# Designing a minibinder against a Comamonadaceae carboxypeptidase family protein

The target is a carboxypeptidase family protein from Comamonadaceae, and the sequence used here may represent just one domain.

Target sequence: MTTLTSSIARRTARPLAVALLLGMGALMGVAHADTLPPVRTAPTGVEYISGGVGSDEAHAMQQAATRWPASFEFAVKDGAKADFAANVHVTVQDARTGATVLRNVRADGPFMAAKLAPGVYRVTASLDGKALQRQIDVGAKGPAHAVFMWPAGTDMAG

Starting binder, 66 residues: MYINFTFERDGKPLYYVVVEVKNPEKGTYLVELINSGLKIEIKAKSTLEAALKVLEWAERNGLKQV

Structure prediction before any mutation:
Amino acid sequence: MTTLTSSIARRTARPLAVALLLGMGALMGVAHADTLPPVRTAPTGVEYISGGVGSDEAHAMQQAATRWPASFEFAVKDGAKADFAANVHVTVQDARTGATVLRNVRADGPFMAAKLAPGVYRVTASLDGKALQRQIDVGAKGPAHAVFMWPAGTDMAG
Amino acid sequence: MYINFTFERDGKPLYYVVVEVKNPEKGTYLVELINSGLKIEIKAKSTLEAALKVLEWAERNGLKQV
Repeated sequence: MTTLTSSIARRTARPLAVALLLGMGALMGVAHADTLPPVRTAPTGVEYISGGVGSDEAHAMQQAATRWPASFEFAVKDGAKADFAANVHVTVQDARTGATVLRNVRADGPFMAAKLAPGVYRVTASLDGKALQRQIDVGAKGPAHAVFMWPAGTDMAG
Repeated sequence: MYINFTFERDGKPLYYVVVEVKNPEKGTYLVELINSGLKIEIKAKSTLEAALKVLEWAERNGLKQV
């Protein structure tokens, strides 16, 4: 199903339509740059951010995923689509040494990003007692991203 | 940016799939099957949609994410 191609540009064809060439797009973009969640530091020294509640913060986190070494996205299946999930608890372990670099960190929204040193990590994400584990290779080809997707109904108890 | 996946079949890991985000503004994603070196371009509007397409492909091919 294709939904965005049918979105007709709003036809505000007033005299400012001549200025439409320059002005309207700029107004729509300003809010995204100012909404990153606060940076936190784990006891291990790893810096991370988490959020994405609301469209502005979600866009900021999506942009952070292209710049931070590692990022995670949490969702629950809903038919052919998925819905963002919150209150996920994340543990990150160095896959070579077994050392825990983030321990049971609660995500403040459906996104998290972390300044992990280059290496291979095992990331465990728990939603409502159901854990998923993914391996990521940070620094091999650029920023690494993992999508954690639980089966439909996983968060119905909340 | 690269979206990491690992799949197995019959309890053995078979594939690493890395989705490279080439052009998020144009919704273009590149899927790389690391074990085989095969690269496939897919269209998606978000990292979530790209992940759904990879997972659907894996399911059709009898692969389970691990």

Every structure and effect described here is a prediction, and none rests on a binding measurement.

The site consists mostly of β-strands. It includes target residues A131 to D137, the loop from K141 to P143, and the following strand bearing A144, H145, V147 and M149. Target E73, K77, K81, A82 and F84 extend this surface.

In the starting design, the binder's first strand pairs with the target backbone at P143 and H145, its helix lies against target A82, F84, V147 and M149, and its Q65 reaches target R134. Each trial modifies the baseline, meaning the best design so far. Substitutions always refer to the binder.

## Trial 1: L52I

L52I is predicted to weaken binding. In the binder helix, L52 rests against target K81, A82 and M149; with isoleucine, the binder cannot be placed reliably. Branching next to the backbone may suit this helical position less well. The starting design remains the baseline.

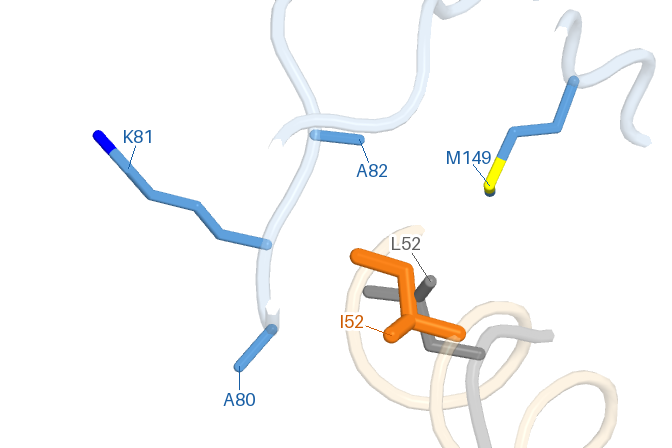
L52I, with the old side chain in gray, the new one in orange, and target A80, K81, A82 and M149 in blue. The close-ups each come from a single predicted structure, whose polar contacts are dashed; the discussion ignores those that don't recur across predictions.

## Trial 2: Y2Q and I3S

With Y2Q and I3S together, the modelled interaction gets weaker. In the first strand, Y2 lies against target K141 and G142, and I3 against H145. The variant has no dependable bound arrangement. Both substitutions remove nonpolar surface, a plausible cause, but their effects cannot be separated.

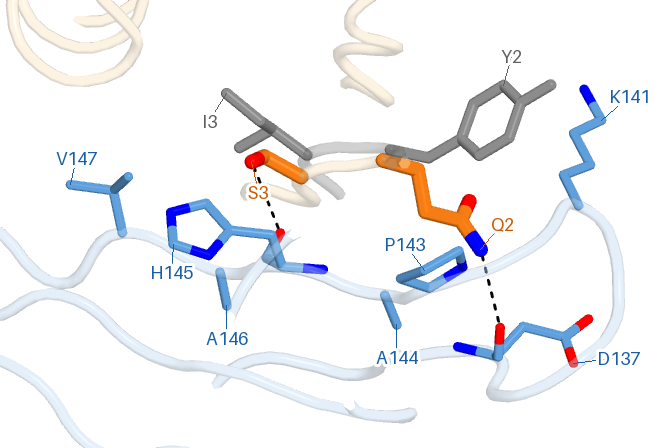
Y2Q and I3S beside target D137, K141 and P143 to V147.

## Trial 3: R9K

R9K is expected to help. Neither arginine nor lysine at this loop position keeps a consistent contact with the target, so the contacts do not explain the gain. K9 enters the baseline.

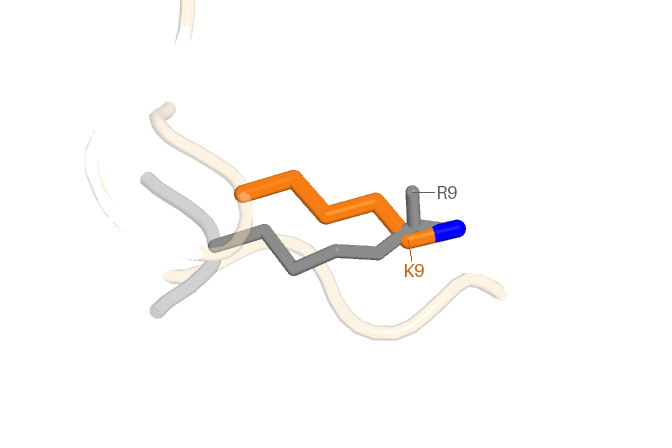
R9K, with no target residue near enough to draw.

## Trial 4: N4E and Q65E

Combining N4E with Q65E is predicted to be damaging. Strand residue N4 hydrogen-bonds to the target backbone at D137 and H145, while Q65, near the binder's end, engages target R134. No convincing complex emerges after the change. Repulsion between E4 and target D137 is possible, though this pair isolates neither substitution.

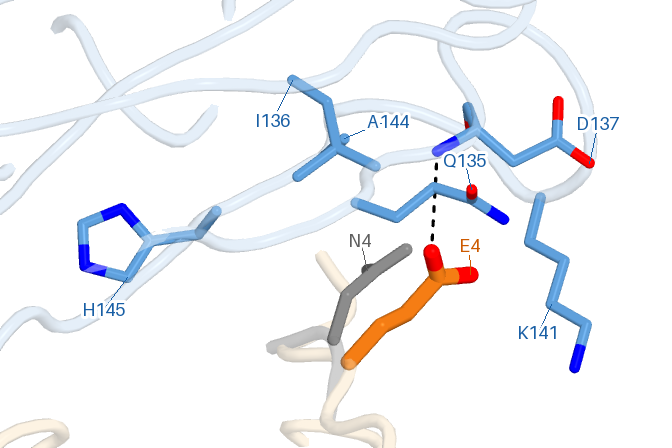
N4E among target Q135, I136, D137, K141, A144 and H145.

## Trial 5: Y2N

The Y2N variant is predicted to bind worse. Tyrosine covers target K141 and G142 while its backbone pairs with P143 and H145. With asparagine the binder's placement becomes uncertain, suggesting that the ring helps seat the strand.

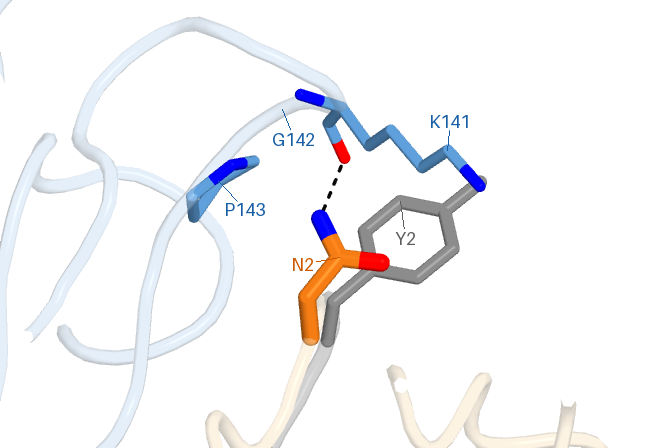
Y2N next to target K141, G142 and P143.

## Trial 6: N4F

N4F is predicted to strengthen binding. Phenylalanine gives up asparagine's hydrogen bond to the target D137 backbone but settles against I136, D137 and A144, keeps the H145 pairing, and adds a bond from its backbone to target R134. Burying nonpolar surface probably outweighs the lost bond.

The binder also shifts: Y16 meets target Q135, while E32 loses a salt bridge to target K141 and Q65 its packing against R134. F4 is carried forward.

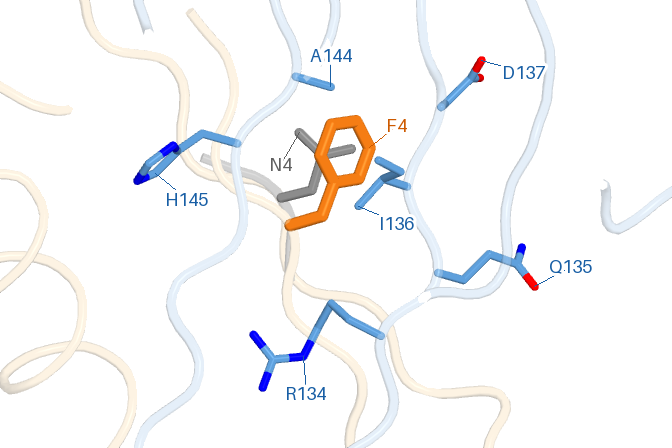
N4F with target R134 to D137, A144 and H145.

## Trial 7: M1Y

M1Y is expected to hurt. At the binder's N terminus, tyrosine keeps methionine's contacts with target A65, P143 and H145 and adds T66. However, the binder moves, breaking the hydrogen bonds from F4 to target R134 and from T47 to target E73. The ring may gain local contact at the expense of the wider fit, and M1 stays.

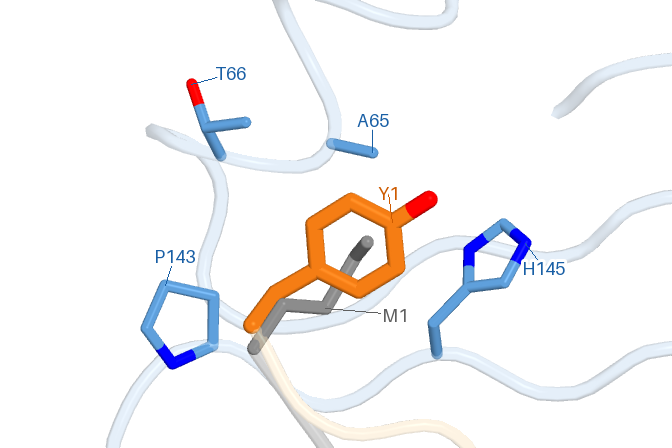
M1Y near target A65, T66, P143 and H145.

## Trial 8: F4D

F4D makes the modelled interaction much weaker. Aspartate retains the backbone pairing with target H145 and forms a salt bridge to K141, but the ring's packing against I136, D137 and A144 disappears. As the binder shifts, Y2 leaves target G142 and Y16 loses its packing on Q135. A salt bridge apparently cannot replace this nonpolar contact.

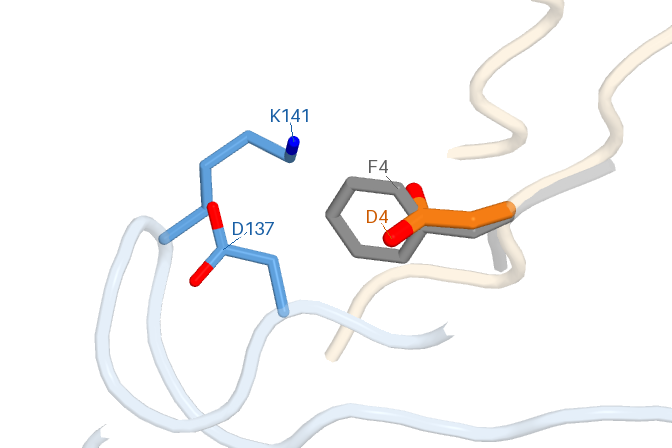
F4D with target D137 and K141, the old binder superimposed on the new pose.

## Trial 9: Y16F

Y16F is predicted to weaken binding. In the second strand, Y16 both touches and hydrogen-bonds to target Q135. Phenylalanine, lacking the hydroxyl, keeps only the packing. That group may matter, although the binder also moves and loses the bond from the F4 backbone to target R134.

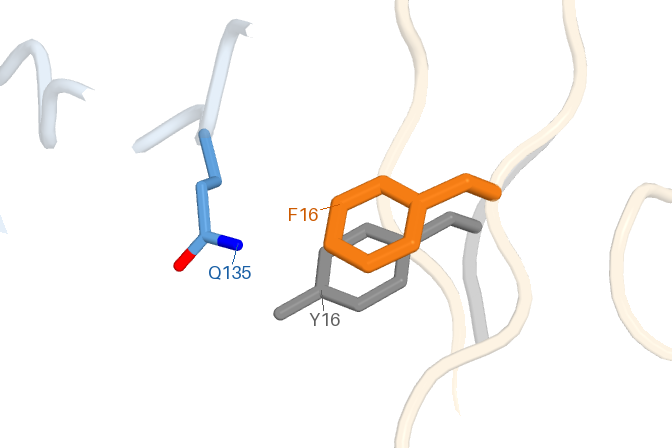
Y16F beside target Q135.

## Trial 10: I40V and Q65E

Together, I40V and Q65E are predicted to be tolerated, with essentially no change in binding. Position 40, in the fourth strand, has no lasting target contact in either form. Q65 hydrogen-bonds to target R134 and the M149 backbone, whereas E65 forms a salt bridge with R134 in a shifted complex. This may be an even exchange, and neither substitution is kept.

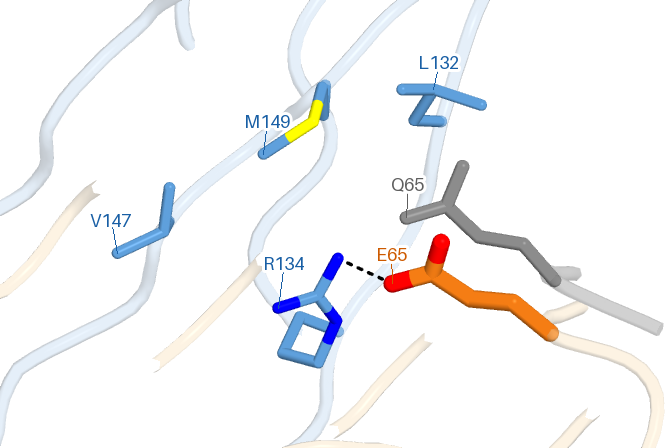
Q65E with target L132, R134, V147 and M149.

## Trial 11: L38E

With L38E, the modelled interaction gets stronger. Neither side chain at this fourth-strand position steadily engages the target, so the effect is presumably indirect. The binder repositions, bringing L48 against target M149 and giving up the bond from the F4 backbone to target R134. E38 joins the baseline.

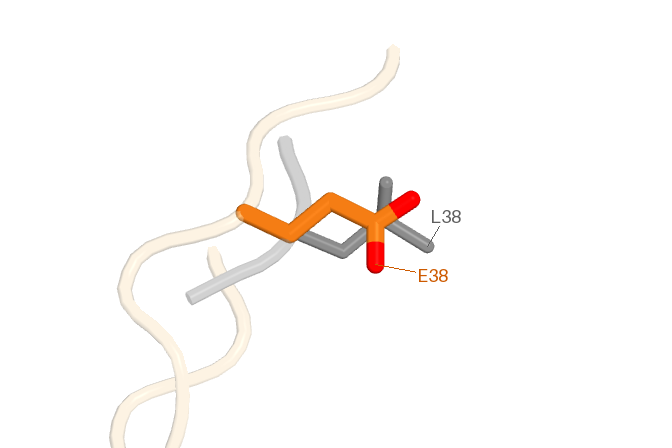
L38E, with the old binder overlaid on the new pose and no target residue within drawing range.

## Trial 12: A51V

A51V is predicted to be severely damaging. Both alanine and valine sit in the helix against target V147. Elsewhere, L48 and Q65 gain packing, but T6 loses its contacts with target R134 and Q135, and Y16 its hydrogen bond to Q135. The bulkier valine may crowd a tight junction and disturb the binder's strands.

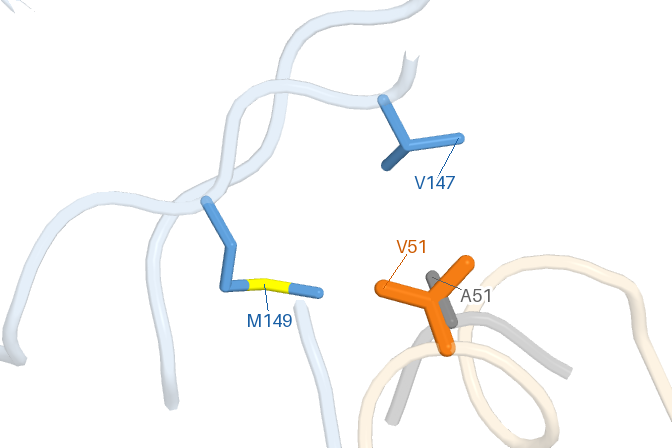
A51V facing target V147 and M149.

## Trial 13: L55Q

The design carrying L55Q is predicted to bind worse. Helix residue L55 presses against target M149, whereas glutamine only grazes K77 and M149. Binder L48 loses M149 as well. A polar amide seems a poor partner for this hydrophobic methionine.

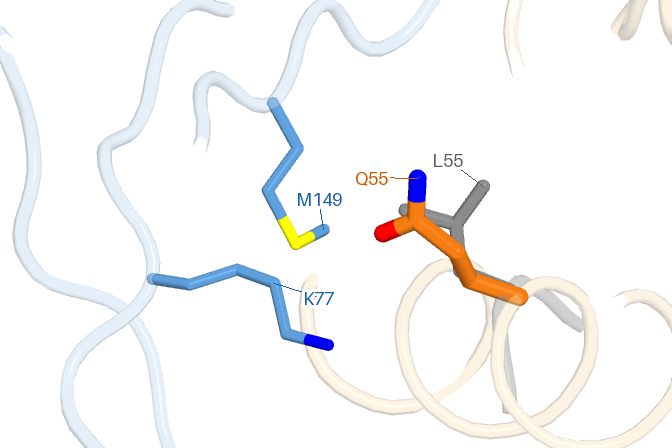
L55Q near target K77 and M149.

## Trial 14: F4D

F4D, now on the baseline containing E38, is again expected to hurt greatly. Phenylalanine's packing against target I136, D137 and A144 and its pairing with H145 give way to marginal contact with D137 and H145. Binder T6 and Y16 also lose contacts with Q135. Placing an acid near target D137 may compound the lost packing, which would also fit N4E.

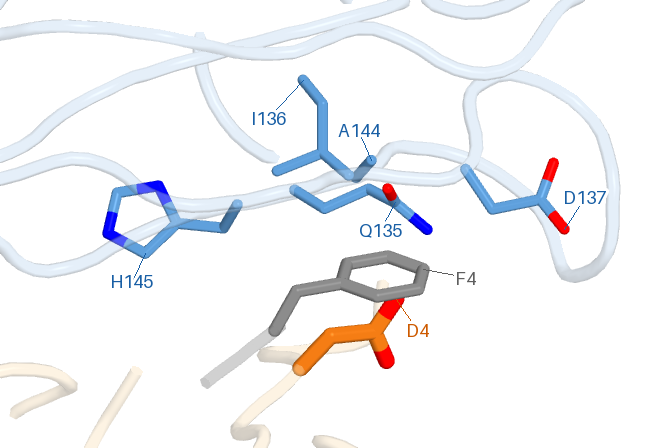
F4D among target Q135, I136, D137, A144 and H145.

## Trial 15: E8I and E56D

The combination of E8I and E56D is predicted to be advantageous. Loop position 8 has no persistent target contact before or after. In the helix, D56 forms a salt bridge with target K77 that E56 did not sustain. Meanwhile, T6 loses its packing on target R134, and Y16 its hydrogen bond to Q135. The salt bridge is a plausible contributor, but neither substitution is tested alone. Both enter the baseline.

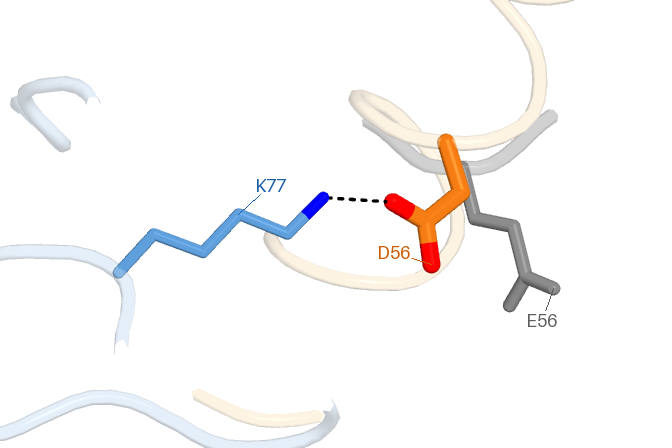
E56D beside target K77.

## Trial 16: Y16N

Y16N weakens the modelled interaction. Tyrosine lies against target Q135, which the shorter asparagine scarcely reaches, and the bridge from D56 to target K77 disappears. Taken with Y16F, this suggests that both tyrosine's reach and its hydroxyl are useful, even though its hydrogen bond comes and goes.

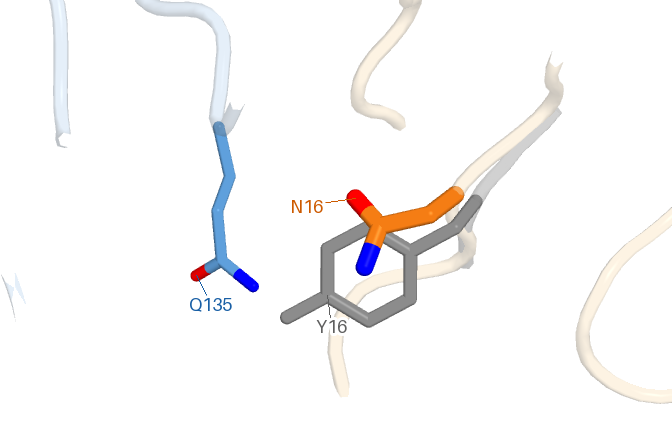
Y16N next to target Q135.

## Trial 17: Y2N

On the current baseline, Y2N is once more predicted to weaken binding. Asparagine preserves the backbone bonds to target P143 and H145 but loses tyrosine's contact with K141 and G142. Binder Y16 regains its bond to Q135. Backbone pairing alone appears not to match what the ring adds, so Y2 stays.

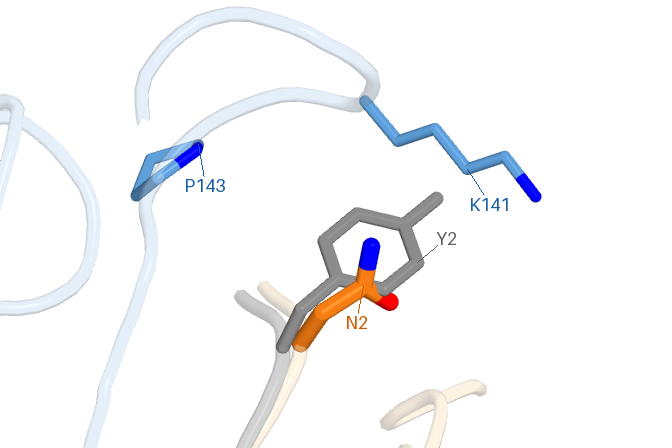
Y2N with target K141 and P143, the old binder aligned onto the new pose.

## The final design

The best design comes from trial 15 and carries N4F, E8I, R9K, L38E and E56D. It is predicted to bind far better than the starting design, and its interface is modelled with confidence.

Final sequence: MYIFFTFIKDGKPLYYVVVEVKNPEKGTYLVELINSGEKIEIKAKSTLEAALKVLDWAERNGLKQV

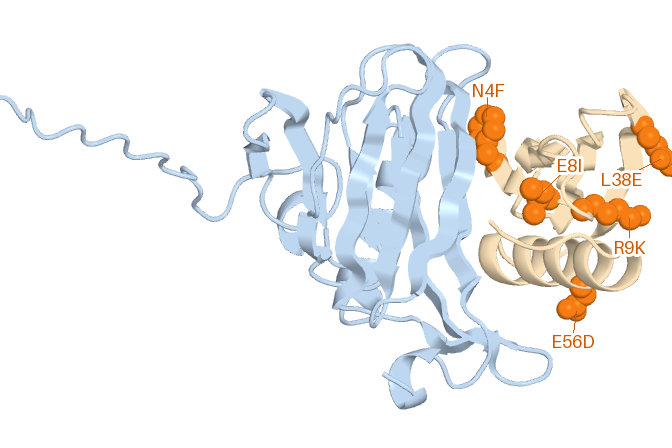
The final complex, with the target in pale blue, the binder in pale orange and side chains that differ from the start as orange spheres.

## What this target wants from a binder

The predictions favor a binder strand paired with the target backbone at P143 and H145 and bearing aromatic side chains: Y2 over target K141 and G142, and F4 against I136, D137 and A144. On the second strand, they prefer tyrosine at position 16, facing target Q135.

In the helix, they favor a small alanine at position 51 opposite target V147, with leucines at 48, 52 and 55 around target M149. Aspartate at 56 can pair with target K77, although its benefit is seen only alongside E8I. Position 65 appears to accept glutamine or glutamate beside target R134. Binder K9 and E38 are favored without steady target contacts.

The substitutions most worth avoiding, by these predictions, are aspartate at position 4 and valine at 51. Tyrosine at 1, small polar residues at 2 or 16, phenylalanine at 16, isoleucine at 52 and glutamine at 55 are also expected to hurt.